# Substitutions in a minibinder against a Pirellulaceae putative restriction endonuclease domain-containing protein

The starting design was a three-helix, 75-residue minibinder, modelled against loops and strands of a putative restriction endonuclease domain-containing protein from Pirellulaceae.

Target sequence: MSQPSSLPHYTYGDYCQWQGDWELHQGIPIAMTPSPFGRHQVLVTRLAWLIQSDIEANSCDCQAIVDLDWVVSDDTVVRPDLLVVCGEIPDRHLQSLPSLVIEVLSPSTRTNDLGYKRELYQREQVPHYLIVDTEKSSVTQMALQDGHYISHTIETATLTVNLADDCTITVDLQKLFR

Starting binder sequence: NSEEKKEQLEFLQALIKKIIPNFFPAIEELEEYLEKAKAEGDEEEAKELEENIESMKDKMISAIMELIRIFEKKQ

This is the structural model for those sequences.
């Protein structure tokens, strides 16, 4: 008999036919678990507002987008809590590299956000990855340096993200966690 | 054939285990808040939390059912 390594391998075309909320990780379906509480959605909303407001104040050609699928490859699709895209904005799912990805931790996603998602975003060379911890009221910023993420955890200050050559934004964590 | 079905069953079991562990932390968190609401005598919050727990369990079941359909279509 064939070995288990011959398990089905799903594609973006398959993904588009599924009902419910899913990601696709290297050909494997992964069900997304909704947040059990509204505080997650409040933080995502505050993040989007803080980031988009500063994008506009600096006249940047970027857009913050919530809950958009990013088609990383034909067998990998993720839906981060928040993306920032500079330049052309997609009509459907994102096919290009975002400048910033943000995940807000929940009990169901904590391991995935700290492990698989970190490895994926580093491999794809996403310039900035933010992990927001609602329990600790902190943000871990992972930024590329020589092809690898260097991380800093920030609890009470501001953080700066360079989204594009002439676009740097500042996020005030006191406003985010208040 | 039976060998092909065995391999497919093992794959489905692995996928269900991934789905079930992802939902359990969310349900456990809701149950902790429910116990707090009951201890404080907040009957309205307790009722809302019970409804949220049921909704989360329904979503888990729906995800498992869709996973089975996804697997069956690929055969």
């Amino acid at each position: 008999m064939s070995q288990p390594s011959s398990l089905p391998h799903y594609t973006y075309g398959d993904y588009c036919q599924w009902q419910g909320d899913w990601e696709l990780h290297q050909g494997i379906p992964i069900a997304m678990t909704p947040s059990p509480f509204g505080r997650h959605q409040v933080l995502v909303t505050r993040l989007a507002w803080l980031i988009q407001s500063d994008i506009e104040a600096n006249s940047c050609d970027c857009q913050a987008i919530v809950d958009l699928d990013w088609v990383v490859s034909d067998d990998t699709v993720v839906r981060p809590d928040l993306l920032v895209v500079c330049g052309e904005i997609p009509d459907r799912h994102l096919q290009s590299l975002p400048s910033l990805v943000i995940e807000v931790l929940s009990p169901s996603t904590r391991t995935n956000d700290l492990g698989y998602k970190r490895e994926l975003y580093q491999r794809e060379q996403v310039p900035h990855y933010l992990i927001v911890d609602t329990e600790k009221s902190s943000v871990t910023q992972m930024a590329l340096q020589d092809g690898h993420y260097i991380s800093h955890t920030i609890e009470t200050a501001t953080l700066t993200v360079n989204l594009a050559d002439d676009c740097t934004i500042t996020v005030d964590l006191q406003k985010l966690f208040r | 054939n039976s060998e092909e079905k065995k391999e497919q069953l093992e794959f489905l079991q692995a996928l269900i285990k991934k789905i079930i562990p992802n939902f359990f932390p969310a349900i456990e968190e809701l149950e902790e808040y429910l116990e707090k609401a009951k201890a404080e005598g907040d009957e309205e919050e307790a009722k809302e939390l019970e409804e949220n727990i049921e909704s989360m369990k329904d979503k888990m079941i729906s995800a498992i059912m869709e996973l089975i359909r996804i697997f069956e279509k690929k055969q």

In the binder's first helix, Phe11 lay against target Leu7, and Ile19 against target Trp22. The second helix covered target Thr33, Pro34, Pro36 and Phe37 with Phe23, Leu30 and Tyr33. The third set Ile70 among target Tyr10, Trp18 and Trp22, and paired Lys74 with target Asp14.

All structures and binding effects described here came from computation, not experiment. Each variant was built from, and compared with, the best design so far, called the incumbent.

## E7D/F23L/L30M

E7D/F23L/L30M was predicted to weaken binding greatly. Binder Leu23 lost the phenylalanine's contacts with target Thr33 and Pro34, whereas Met30 still met target Pro36 and Phe37, and position 7 remained unengaged. Loss of the ring, a good partner for proline, was the likeliest cause.

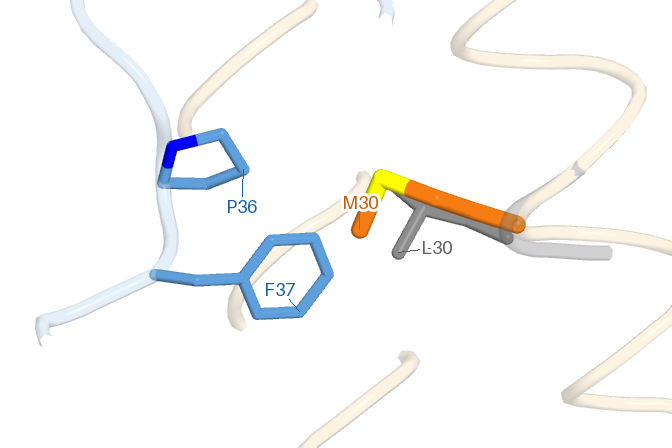
L30M beside target Pro36 and Phe37, with the old binder overlaid on the new pose (old side chain gray, new orange, target residues blue). Throughout, dashed lines are the polar contacts of just the one model drawn; the text follows the consensus of the predictions, so the two can differ.

## E7N/E10F/A63M

Predicted affinity was essentially unchanged by E7N/E10F/A63M, and the incumbent stayed. In the first helix, Asn7 and Phe10 newly reached target Pro4. In the third, Met63 lay against target Asp21, Trp22 and Ala31, where alanine had made only glancing contact. The extra packing brought no evident net benefit.

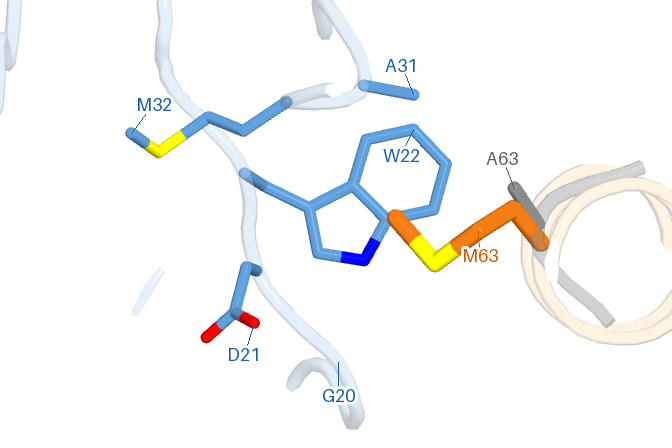
A63M with target Asp21, Trp22 and Ala31.

## K18E/K74Q

With K18E/K74Q, the modelled interaction became much weaker, and the binder could not be placed reliably. Binder Lys18 had grazed target Ile28 and Ile30, while Lys74 had engaged target Pro8, Tyr10, the His9 backbone and Asp14. Glutamine cannot form the salt bridge to Asp14, although the charge reversal at binder position 18 may also have mattered.

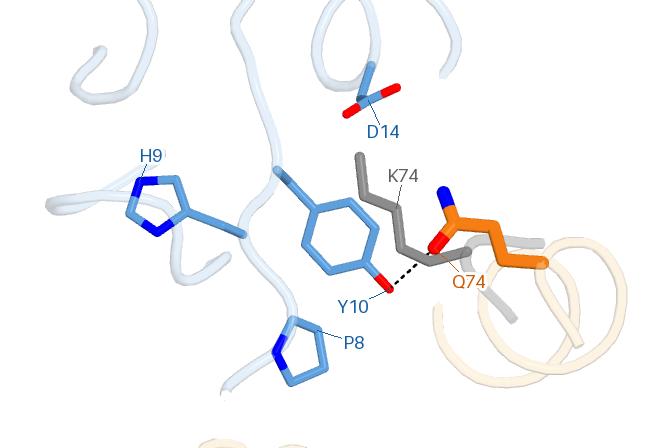
K74Q with target Pro8, His9, Tyr10 and Asp14.

## M65K/L67M

The third-helix pair M65K/L67M was predicted to strengthen binding and was carried forward. Local contacts did not explain this: binder position 65 stayed off the target, and position 67 still only brushed target Trp22. Elsewhere, binder Pro21 gained contact with target Ile30, Met56 with target Thr33, and Arg69 with the target Gln17 backbone, suggesting an indirect effect on fit.

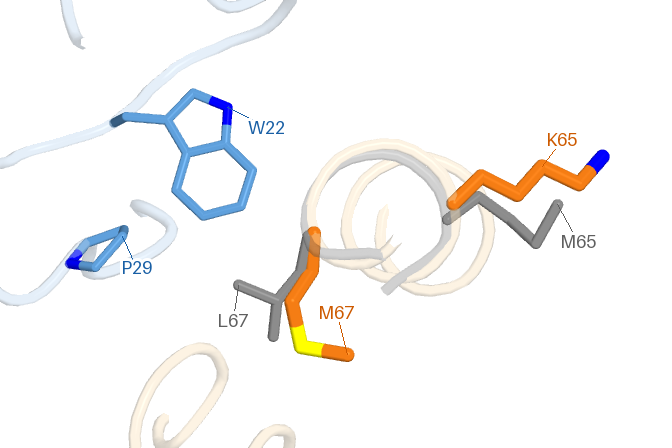
L67M and M65K with target Trp22 and Pro29.

## N1S/F11W/P25A

Predicted affinity fell sharply with N1S/F11W/P25A. Binder Trp11 met target Leu7, Pro8 and Tyr10, whereas the incumbent's phenylalanine lay on target Gln3 and Pro4. The larger ring may have crowded binder Leu15 and Ile19, both of which left target Leu7. Binder Ala25 also lost the proline's contact with target Ser108, while position 1 remained free.

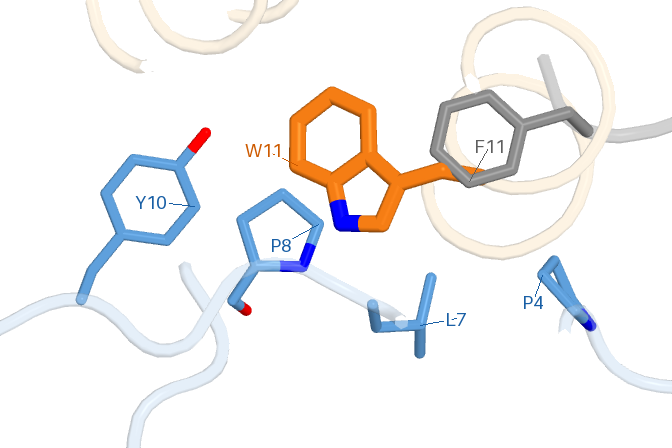
F11W with target Pro4, Leu7, Pro8 and Tyr10, the old binder overlaid on the new pose.

## I19Y/Y33F/K59E

I19Y/Y33F/K59E was expected to be a stronger binder and became the incumbent, retaining M65K/L67M. Binder Tyr19 exchanged contacts with target Leu7 and Trp22 for Ile28, keeping target Pro29 and the backbone hydrogen bond to Ala31. Binder Phe33 and Glu59 stayed on target Phe37 and Pro34, respectively. Among other adjustments, binder Phe11 gained target Leu7, and Phe23 gained target Met32. The broad tyrosine ring may have suited the target strand, but its contribution was not isolated.

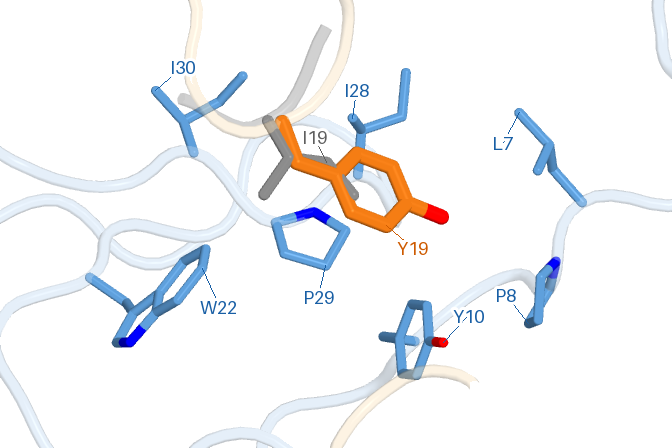
I19Y with target Leu7, Trp22, Ile28 and Pro29.

## K18Q/Y19I/F23Y

The modelled interaction weakened markedly with K18Q/Y19I/F23Y. The pose shifted: binder Gln18 lost firm contact with target Leu7 and Ile28, and Ile19 touched target Ala31 without the backbone hydrogen bond. Binder Tyr23 kept target Thr33 and Pro34 but lost Met32, perhaps because its added hydroxyl was hard to accommodate.

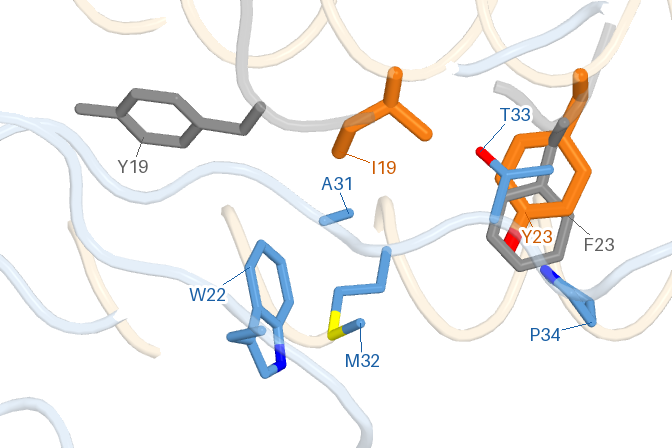
Y19I and F23Y with target Ala31, Met32, Thr33 and Pro34, the old binder overlaid on the new pose.

## L15I/L49F/E66K

L15I/L49F/E66K brought a large fall in predicted affinity. Binder Ile15, branched closer to the backbone than leucine, lost target Leu7, as did neighbouring Phe11. Binder Lys66 lacked the glutamate's contact with target Trp22 and its hydrogen bond to the Gln19 backbone, plausibly because an amine had replaced the accepting carboxylate. Binder Phe49 still met target Phe37.

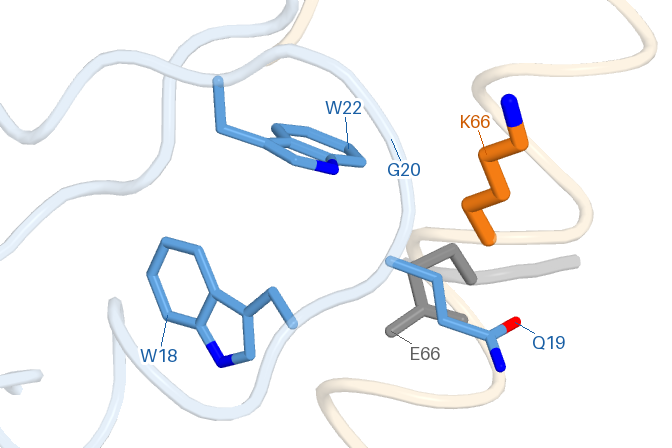
E66K with target Trp18, Gln19, Gly20 and Trp22.

## Y19I/K73A

Y19I/K73A was predicted to weaken binding. Binder Ile19 returned to target Leu7 and Trp22 and left Ile28, while Ala73 lost the lysine's hydrogen bond to target Gln17. Binder Phe11 also left target Leu7. Either substitution could have been responsible. The decline was milder than with K18Q/Y19I/F23Y, suggesting that Y19I alone did not account for that earlier result.

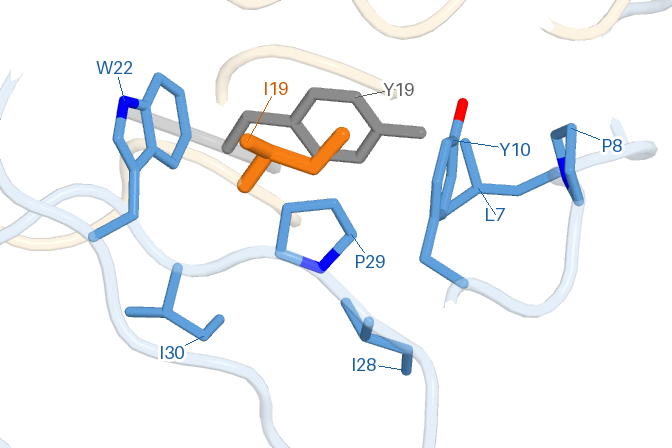
Y19I with target Leu7, Trp22, Ile28 and Pro29.

## N22Q/I70F/F71V

N22Q/I70F/F71V was expected to be a far weaker binder, and no dependable arrangement emerged. Binder Ile70 had occupied the target's aromatic cluster, Phe71 had covered target Pro8, and Asn22 had been peripheral. Phenylalanine may have been too bulky for the cluster, or valine too short to reach the proline.

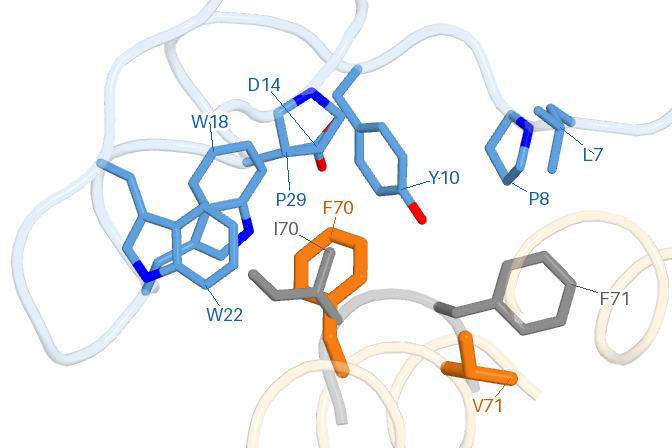
I70F and F71V with target Pro8, Tyr10, Trp18 and Trp22, the variant overlaid on the earlier pose.

## L15V/F23W/E29T

For L15V/F23W/E29T, predicted affinity dropped steeply. The shorter binder Val15 scarcely reached target Leu7. Binder Trp23 and Thr29 retained their predecessors' partners, but Met56 lost target Pro34. Poorer coverage of the target leucine, or crowding by tryptophan near the proline, could have explained the drop.

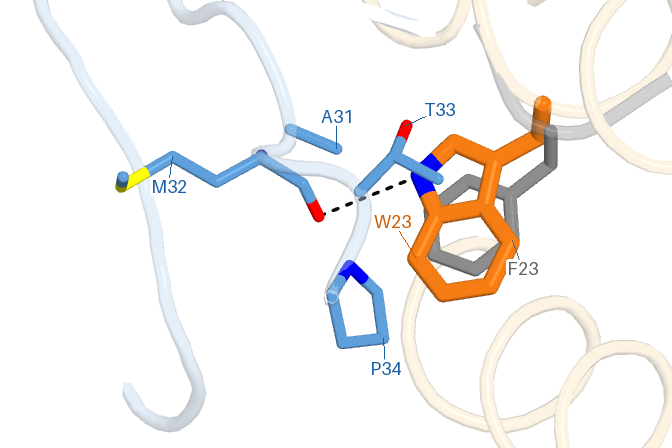
F23W with target Ala31, Met32, Thr33 and Pro34.

## L15I/K74L

L15I/K74L made the modelled interaction much weaker and left the binder's placement uncertain. Leucine at binder position 74 offered hydrocarbon for target Pro8 and Tyr10, but no charge for Asp14. This echoed the variant containing K74Q and pointed to the salt bridge, although L15I had also accompanied a large predicted loss before.

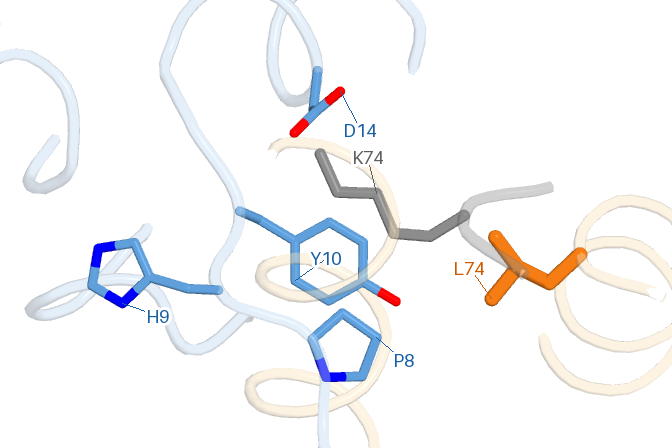
K74L with target Pro8, Tyr10 and Asp14, the variant overlaid on the earlier pose.

## P21F/N22D

P21F/N22D, at the turn into the second helix, was predicted to weaken binding severely. Binder Phe21 lost the proline's contact with target Ile30, and Asp22 remained marginal. The binder shifted, its first helix gaining contacts with target Ser6 while Lys18 and Tyr19 left target Ile28. Proline's rigidity may have held the turn against the target strand.

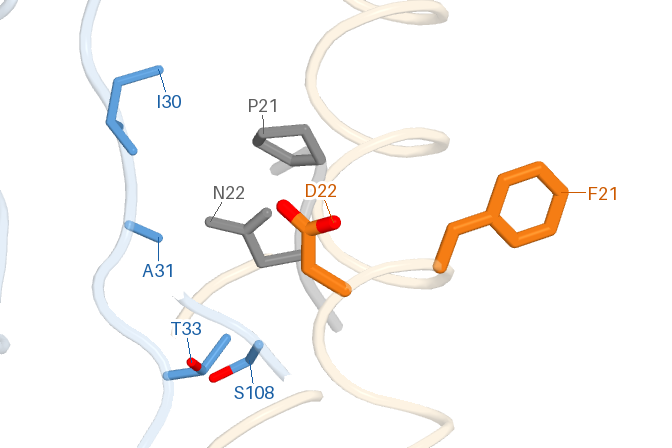
N22D and P21F with target Ile30, Ala31, Thr33 and Ser108.

## N22M/K73Q

Predicted affinity fell heavily with N22M/K73Q, which yielded no trustworthy pose. Binder Asn22 had skimmed target Ala31, Thr33 and Ser108, and Lys73 had hydrogen-bonded to target Gln17. Because the variant containing K73A had still docked, N22M was the more suspect substitution, perhaps removing a polar group that stabilised the start of the second helix.

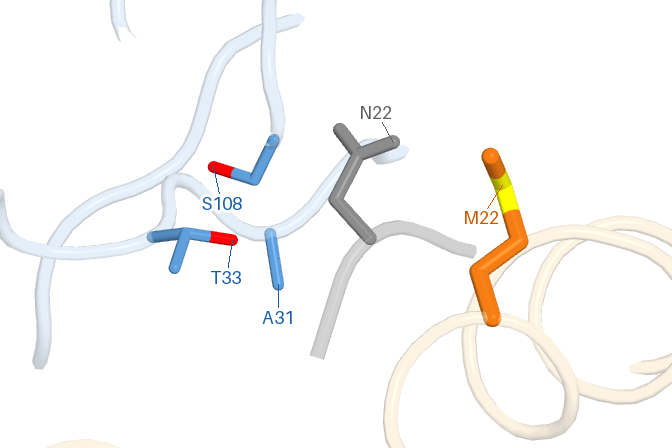
N22M with target Ala31, Thr33 and Ser108, the variant overlaid on the earlier pose.

## F11N/L49F/I70V

A much weaker binder was expected from F11N/L49F/I70V, whose binding mode was unresolved. Polar Asn11 replaced a ring that had covered target Leu7, Phe49 added bulk where leucine had met target Phe37, and Val70 offered less surface to the target's aromatic cluster. Reduced hydrophobic packing was a plausible cause.

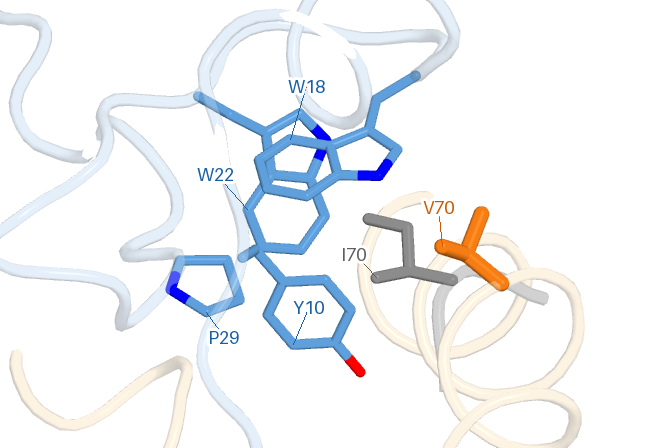
I70V with target Tyr10, Trp18, Trp22 and Pro29.

## F33W/E66M/I70V

The modelled interaction was far weaker with F33W/E66M/I70V, and no reliable complex was obtained. Binder Met66 lacked the carboxylate that had bonded to the target Gln19 backbone, and Trp33 enlarged the ring that had faced target Phe37. Both variants containing I70V fared poorly, although neither isolated it.

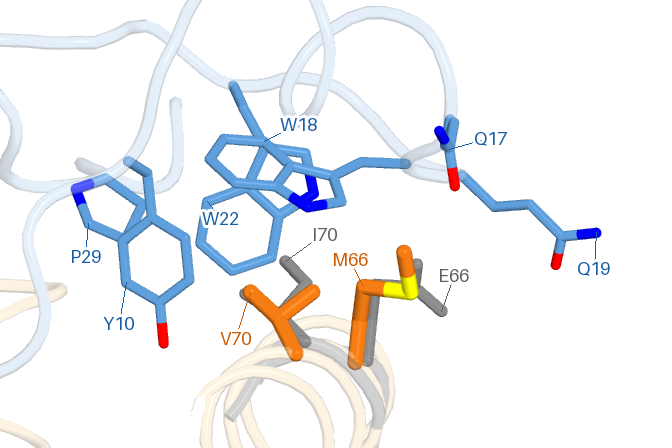
I70V and E66M with target Tyr10, Trp18, Gln19 and Trp22.

## I19Y/Y33F/K59E/M65K/L67M and the target's preferences

The best design overall combined M65K/L67M with I19Y/Y33F/K59E. It had a confidently modelled interface and was predicted to bind much more strongly than the starting design.

Final binder sequence: NSEEKKEQLEFLQALIKKYIPNFFPAIEELEEFLEKAKAEGDEEEAKELEENIESMKDEMISAIKEMIRIFEKKQ

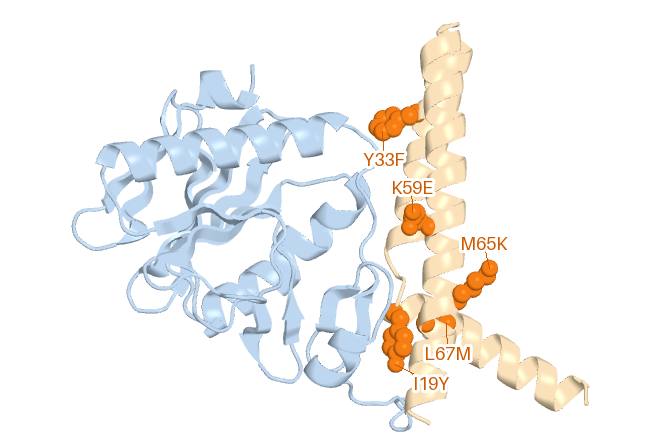
The whole final complex, with the target pale blue, the binder pale orange and the I19Y/Y33F/K59E/M65K/L67M side chains as orange spheres.

Because substitutions always came in groups, preferences at single positions remained inferences. In the binder's first helix and the following turn, the predictions favoured hydrophobic Phe11 and Leu15 over target Leu7, aromatic Tyr19 along target Ile28 and Pro29, and rigid Pro21 against target Ile30. In the second helix, they favoured an unsubstituted phenyl ring at position 23 over target Met32 to Pro34, with nonpolar Leu30 and Phe33 around target Phe37. In the third, they favoured a hydrogen-bond acceptor at position 66 for the target Gln19 backbone, isoleucine at 70 among target Tyr10, Trp18 and Trp22, a ring at 71 on target Pro8, and a long, positive side chain at 74 for target Asp14.

The predictions argued against removing the charge of binder Lys74, resizing Phe11, Phe23 or Ile70, introducing β-branching at position 15, and replacing Pro21, Asn22 or Glu66. Closely matched side chains and a few well-placed polar groups appeared to matter more than added bulk.